# Substitutions in a minibinder against an alphaproteobacterial ACT domain-containing protein

The binder covered the edge of a β-sheet and the neighbouring helix on its target, an ACT domain-containing protein from Alphaproteobacteria. All structures and binding outcomes described here were computed, not measured.

Target sequence: MTWPANDSGATRNWLFLVEMEDGADALLRALGPFPAQGARVARMAMEVSGDIARLEVEANGLDEERAAYLRTRLQQLASVRSVAAGWR

Starting binder, 72 residues: SVRTVAESDDSLEVFLEVVEANVRRIAPRLSPEELERLASEYERLGEEYAPVAGNPAERAREAFRRLRESLR

Here is the predicted structure of the unmutated complex.
Amino acid sequence: MTWPANDSGATRNWLFLVEMEDGADALLRALGPFPAQGARVARMAMEVSGDIARLEVEANGLDEERAAYLRTRLQQLASVRSVAAGWR
Amino acid sequence: SVRTVAESDDSLEVFLEVVEANVRRIAPRLSPEELERLASEYERLGEEYAPVAGNPAERAREAFRRLRESLR
């Protein structure tokens, strides 16, 4: 039996830390996977130092499987150097 | 280092604010072709959202149009 209206109360806050090349294309490519996986992004911070951009994304609405997949998709982007993901 | 922070209950707004700040920083080095490609990417990003208010693709397209205008 499927439960189509399960809970919208998944309250786990995920933090993604993405290091990538500094560029507008790289940033836009990194943002697409979040809505694609149903992530609700409440806060984002970006810091640029030298040629590296570090993106911090706080998101909810993700279970662990989707968050792991999202991390993998981000890591697969050519401009992305590393991705870390965790919750609190 | 340059740091930008956006926070909102509207995820599209969070994305657009950070992207706008980043584009303003690098815009002097972008070609017209790169700007046109960014316009397409703005629309694609907006299309991946369920509407919060209005049409997200249209919101993204309008946001980029205003950004491009402000760079002249």
């Amino acid at each position: 039996m499927t439960w189509p209206a399960n809970d919208s109360g998944a309250t786990r806050n995920w933090l993604f830390l993405v290091e990538m090349e500094d560029g507008a294309d790289a940033l836009l490519r990194a943002l697409g996977p979040f809505p694609a996986q149903g992530a609700r992004v409440a806060r984002m911070a970006m810091e640029v130092s030298g040629d590296i951009a570090r993106l911090e994304v706080e998101a909810n609405g993700l279970d662990e499987e989707r968050a792991a997949y999202l991390r993998t998709r981000l890591q697969q982007l050519a401009s992305v150097r590393s991705v870390a993901a965790g919750w609190r | 280092s340059v740091r930008t922070v956006a926070e909102s209950d509207d995820s599209l707004e969070v994305f657009l604010e950070v992207v706008e700040a980043n584009v303003r920083r690098i815009a002097p080095r972008l070609s017209p072709e790169e700007l046109e490609r960014l316009a397409s990417e703005y629309e694609r990003l907006g299309e991946e959202y369920a509407p919060v208010a209005g049409n997200p693709a249209e919101r993204a397209r309008e946001a980029f149009r205003r950004l491009r205008e402000s760079l002249r």

The binder's first strand paired with the target strand running from Ala42 to Val48. Its first helix lay over hydrophobic target residues, including Leu27, Leu31, Val41, Met44 and Met46, and its second followed the target from Ala24 to Pro35. Each candidate was made from, and compared with, the parent sequence, meaning the best design up to that point.

## The first helix and the paired strands

In the N22W candidate, predicted recognition of the target was about equal to that of the parent sequence. Binder Asn22, in the first helix, had rested against target Leu27 and Met46. Tryptophan kept both, reached target Ala24, Asp25 and Leu28, and hydrogen-bonded to target Asp22, while binder Leu38 lost target Ala24. The wider footprint brought no evident benefit, and asparagine stayed.

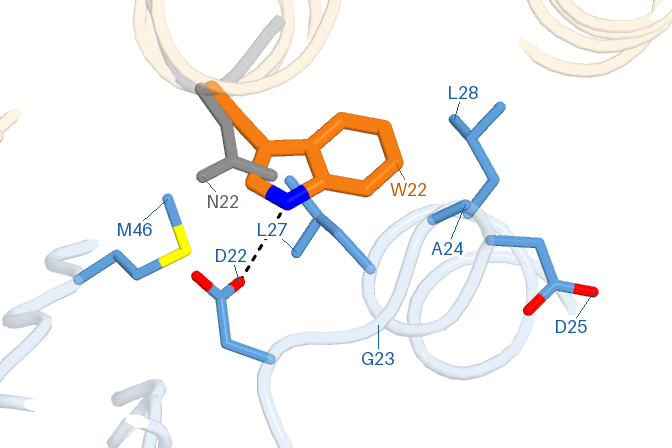
N22W near target Asp22, Leu27, Leu28 and Met46, with the old side chain gray, the new one orange and target residues blue. Throughout, dashed lines are the polar contacts of just the one model drawn; some don't hold up in repeat predictions, and the text doesn't count them.

What E7D did to predicted binding was reduce it. Binder Glu7, on the strand, lay against target Arg43, and so did aspartate. The shorter side chain may have placed its negative charge less favorably beside the arginine, although the contacts showed no difference. Glutamate was retained.

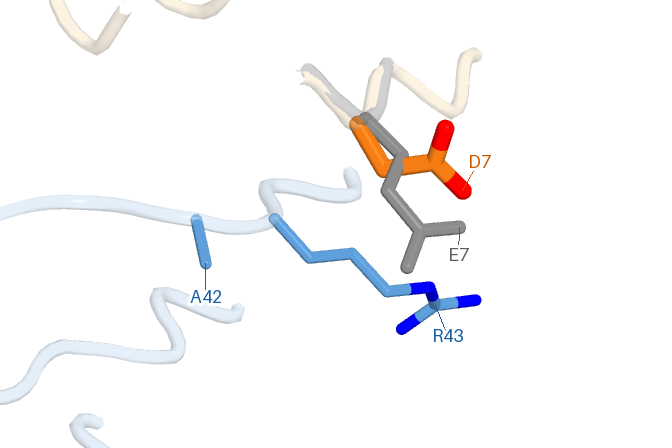
E7D beside target Ala42 and Arg43.

V14K was classified by the computation as strongly affinity-reducing and was dropped. Binder Val14, in the first helix, had sat against target Arg43 and Met44, whereas the lysine candidate could not be placed reliably on the target. A long, positive side chain was probably ill suited to a close-packed site beside an arginine.

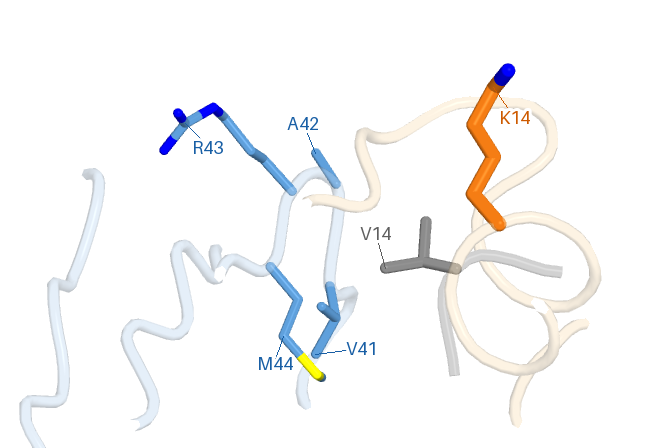
V14K laid onto the parent's pose, with target Val41, Ala42, Arg43 and Met44.

Upon V2E, the complex was predicted to form about as readily as before. Valine and glutamate at this binder strand position made the same backbone hydrogen bond with target Val48. Because the contact used main-chain atoms, the side chain seemed to matter little. The parent sequence was unchanged.

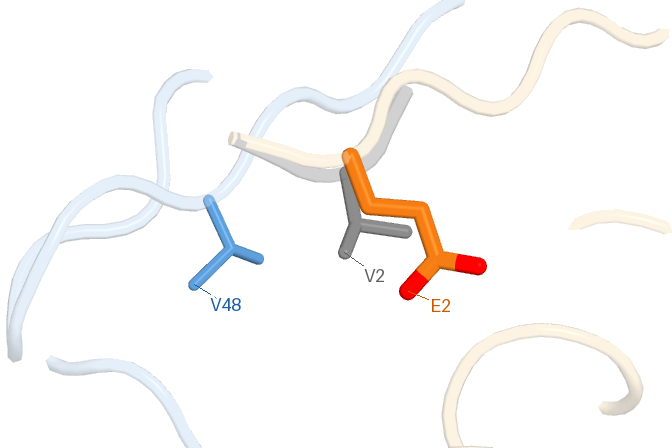
V2E opposite target Val48.

In the S11V candidate, modelled recognition was poorer than in the parent sequence, so serine stayed. Binder Ser11, in the first helix, had both touched target Val41 and hydrogen-bonded to its backbone. Valine preserved the packing but had no hydroxyl to offer, which likely left a target backbone group without its partner.

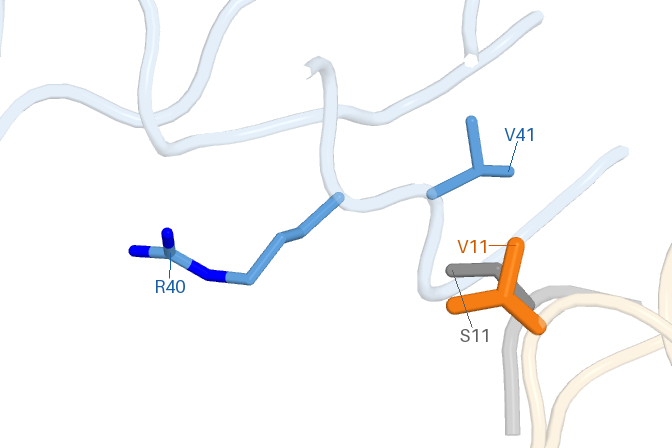
S11V next to target Arg40 and Val41.

V5E did essentially nothing to predicted binding and was not adopted. Binder Val5, on the strand, had only grazed target Arg43, Met44 and Ala45. Glutamate settled against target Arg43 and Ala45 and formed a salt bridge with the arginine. Binder Arg3 meanwhile lost its salt bridge to target Glu47, so gain and loss may have cancelled.

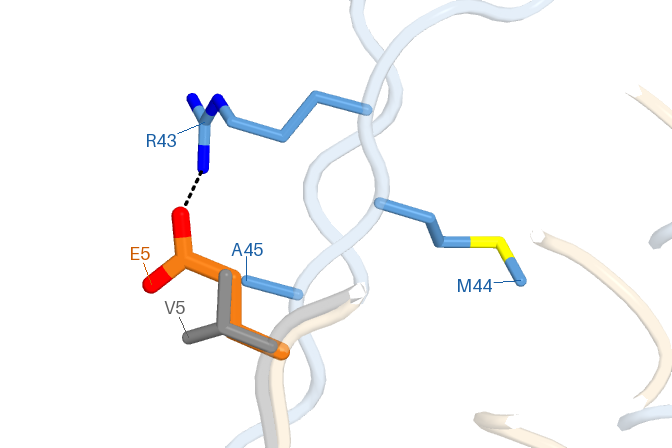
V5E across from target Arg43, Met44 and Ala45.

The predicted classification of S8L was strongly affinity-reducing. Binder Ser8 had closed the strand pairing with a backbone hydrogen bond to target Ala42. With leucine, no dependable bound arrangement emerged. A bulky side chain may not have fitted where the binder turned from strand to helix, and serine was kept.

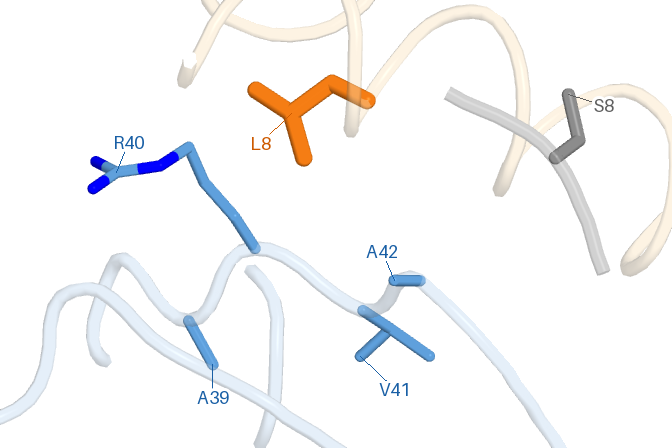
S8L superposed on the parent's pose, with target Ala39, Arg40, Val41 and Ala42.

## Along the target helix

Upon E41Y, the complex was expected to form about as readily as with the parent sequence, which was kept. Binder Glu41, in the second helix, had touched target Leu28, and tyrosine added target Arg29. The binder's own Arg29 gained a salt bridge to target Asp22. However, binder Val18, Val19 and Tyr42 lost target Met46, Leu27 and Leu28 respectively, suggesting that contact had merely been redistributed.

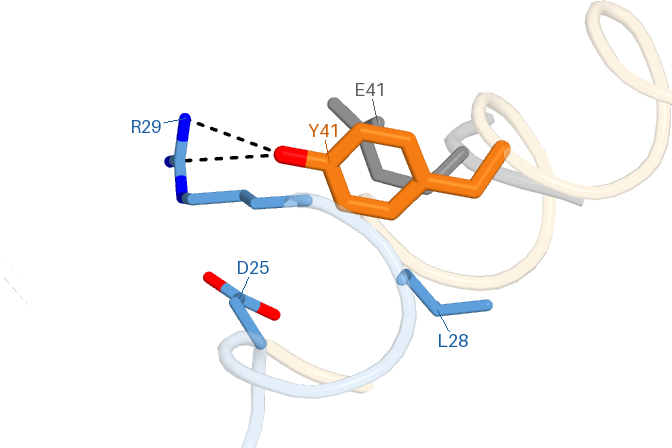
E41Y near target Asp25, Leu28 and Arg29.

In the Y49W candidate, predicted recognition was greatly improved, and it became the parent sequence. Binder Tyr49, in the second helix, had rested only on target Pro35. Tryptophan also reached target Leu31, Phe34 and Val41. The larger indole probably filled the hydrophobic space between the target's helix and strand more completely.

Elsewhere, binder Tyr42 gained a hydrogen bond to the backbone of target Leu28, and binder Arg29 a salt bridge to target Asp22. Binder Phe15 gave up target Pro35 and Val41, both now covered by the tryptophan, and binder Ser1 lost its hydrogen bond to target Glu47.

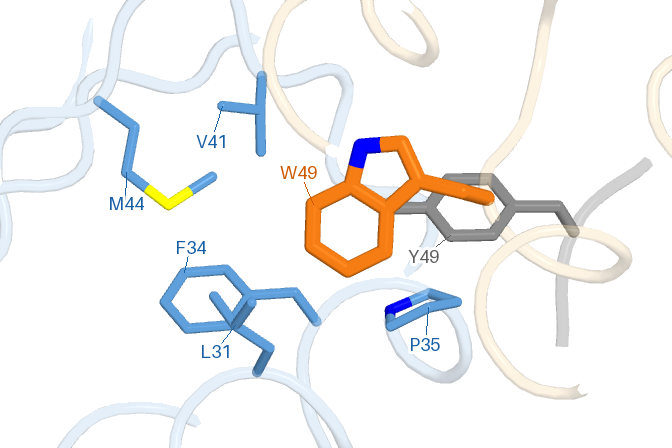
Y49W among target Leu31, Phe34, Pro35, Val41 and Met44.

The computed effect of L45I was to reduce binding relative to the new parent sequence. There, binder Leu45 in the second helix lay across target Leu31, Gly32 and Pro35, while isoleucine touched target Leu28 instead. Branching nearer the backbone apparently cost it that reach. Gains elsewhere, including a hydrogen bond from binder Trp49 to the backbone of target Leu31, did not compensate, and leucine stayed.

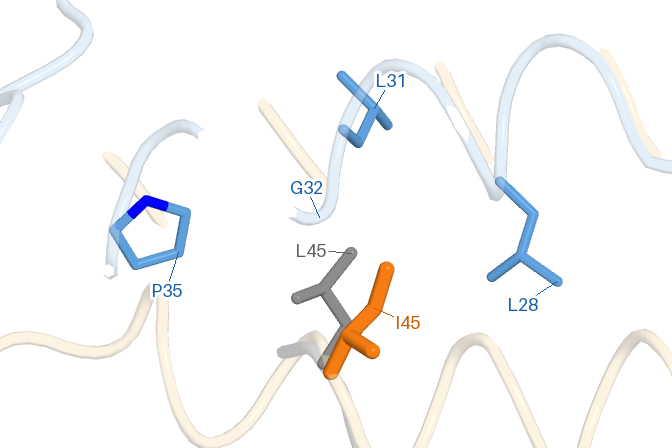
L45I facing target Leu28, Leu31, Gly32 and Pro35.

## The strand's amino end and the helical contacts

S1V was computed to be affinity-reducing and was set aside. Binder Ser1, just ahead of the strand, had touched target Ser49, whereas valine lay against target Glu47. A nonpolar group may have been a poorer match for this polar edge of the site.

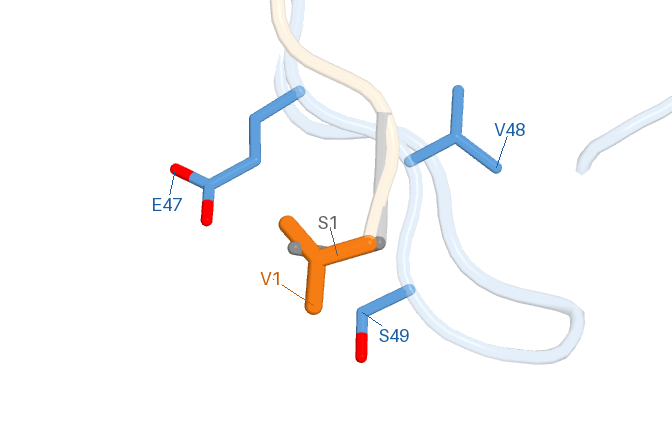
S1V beside target Glu47, Val48 and Ser49.

Upon L45K, the complex was predicted to form far less readily, and the candidate was discarded. Like isoleucine, lysine exchanged target Leu31, Gly32 and Pro35 for Leu28. Binder Trp49 also lost target Phe34, and target Leu28 lost both its packing with binder Leu38 and its hydrogen bond from binder Tyr42, against only peripheral gains. A charge beside this hydrophobic patch likely compounded the loss of leucine's shape.

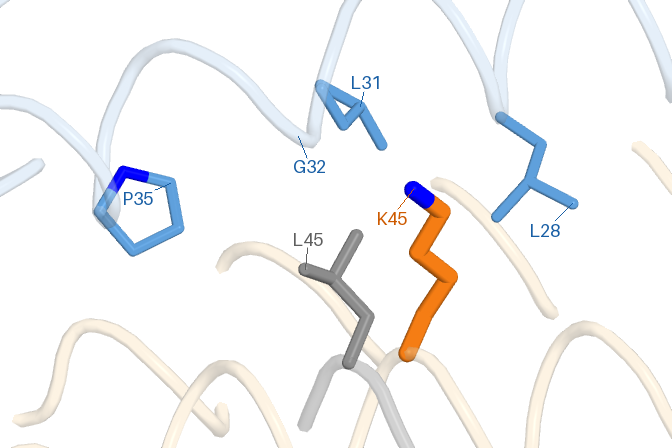
L45K facing target Leu28, Leu31, Gly32 and Pro35.

In the N22Y candidate, modelled recognition was far poorer than in the parent sequence, and asparagine again stayed. Binder Asn22 by then touched only target Leu27. Tyrosine added packing with target Asp22, Gly23, Ala24, Met46 and Val48, and hydrogen bonds to target Asp22 and the Gly23 backbone. Among the accompanying shifts, binder Arg25 lost its salt bridge to target Asp22, and binder Ile26 lost target Ala24. Tryptophan had spared both contacts, albeit in an earlier parent, so their loss was a likelier explanation than bulk alone.

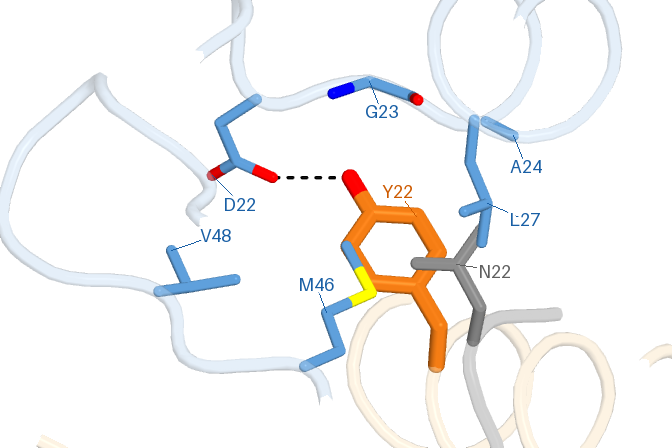
N22Y among target Asp22, Gly23, Ala24, Leu27, Met46 and Val48.

What T4Y did to predicted binding was reduce it sharply, so threonine was retained. This binder strand position kept its backbone hydrogen bond with target Met46. Binder Val5 lost target Ala45 and binder Leu45 lost target Gly32, while binder Arg3 gained a salt bridge to target Glu56. The ring may have shifted the binder's seating, but these modest changes did not explain so large an effect.

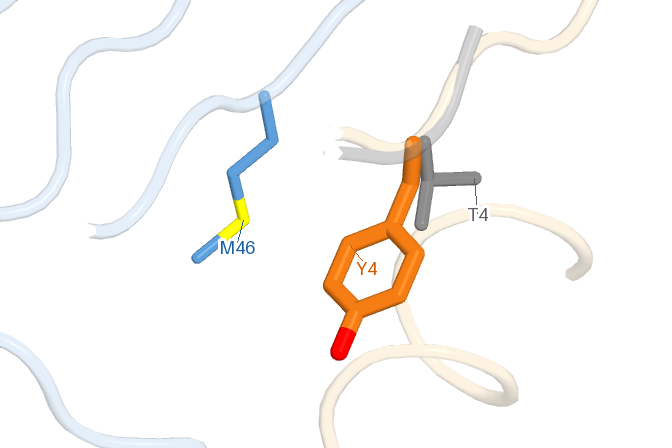
T4Y opposite target Met46.

## The binder's periphery and the middle of the target strand

P51R was classified in the prediction as affinity-enhancing and joined Y49W in the parent sequence. Binder Pro51, in the second helix, had touched target Arg40, while arginine merely brushed target Pro35. The gains lay nearby: binder Leu45 reached target Leu28, binder Glu48 reached target Pro35, and binder Trp49 hydrogen-bonded to the backbone of target Leu31. Proline lacks the amide hydrogen used in helical bonding, so its removal may have let the helix settle, although no other replacement was tried to check this.

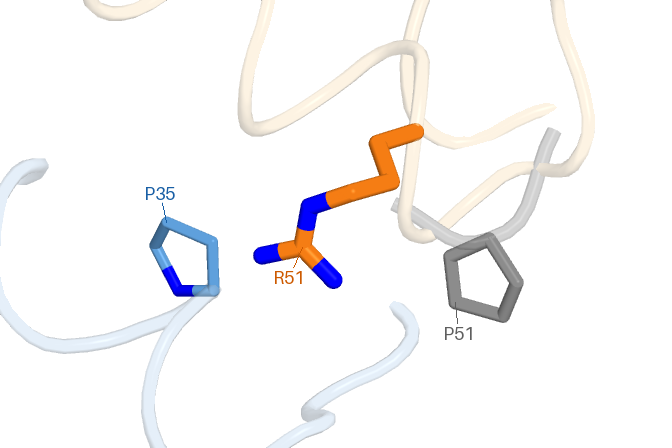
P51R near target Pro35, with the earlier binder laid onto the new pose.

Upon V14S, the complex was expected to form less readily, and valine was kept. Binder Val14 had lain against target Ala42, Arg43 and Met44, but serine scarcely reached that strand. Binder Trp49 also lost target Phe34 and its hydrogen bond to target Leu31. Together with V14K, this suggested that the site favored a compact, nonpolar side chain.

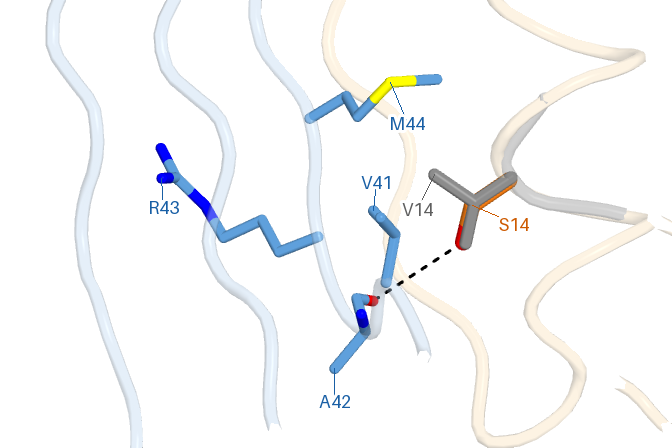
V14S over target Val41, Ala42, Arg43 and Met44.

In the R59E candidate, predicted recognition roughly equalled that of the parent sequence, which stood. Neither residue at this position in the binder's third helix made lasting contact with the target, which probably explained the tolerance of a reversed charge.

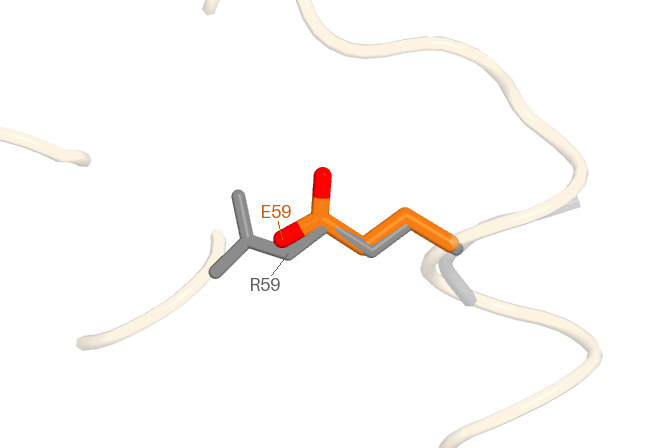
R59E, with no target residue near enough to be drawn.

V5R had essentially no effect on computed binding and was not carried forward. Arginine, like valine, rested on target Ala45, and binder Arg3 no longer sat close to the like-charged target Arg43. Since glutamate had also been tolerated, this strand position appeared largely indifferent to charge.

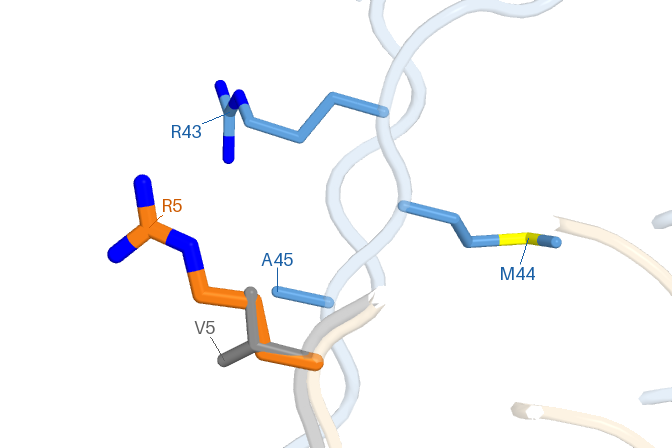
V5R across from target Arg43, Met44 and Ala45.

## The interface as a whole

The best design carried Y49W+P51R. It was predicted to bind far better than the starting binder, and its interface was modelled with confidence.

Final binder: SVRTVAESDDSLEVFLEVVEANVRRIAPRLSPEELERLASEYERLGEEWARVAGNPAERAREAFRRLRESLR

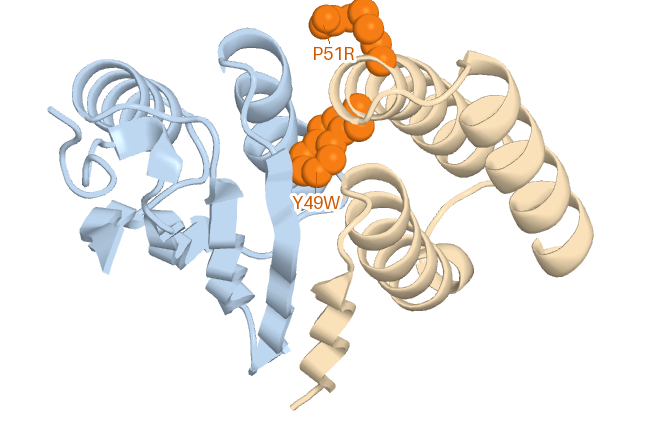
The final complex, with the target pale blue, the binder pale orange and the Y49W+P51R side chains as orange spheres.

The predictions favored a binder that paired with the target's edge strand and covered the hydrophobic surface beside it. Binder positions 2, 4, 6 and 8 carried the pairing through their backbones, with threonine at 4 and serine at 8 much preferred to the bulkier residues tried. In the binder's first helix, the models favored a small hydroxyl at 11 for the backbone of target Val41, a compact hydrophobe at 14, and a residue at 22 that left binder Arg25 paired with target Asp22.

In the second helix, they favored leucine at 45 and tryptophan at 49, the latter spanning target Leu31, Phe34, Pro35 and Val41, with arginine in place of proline at 51. Binder positions 2, 5, 41 and 59 tolerated the substitutions tried. The predictions argued against lysine at 14 or 45, serine at 14, isoleucine at 45, valine at 1 or 11, a shorter acid at 7 and tyrosine at 22, where new contacts came at the expense of neighbouring ones.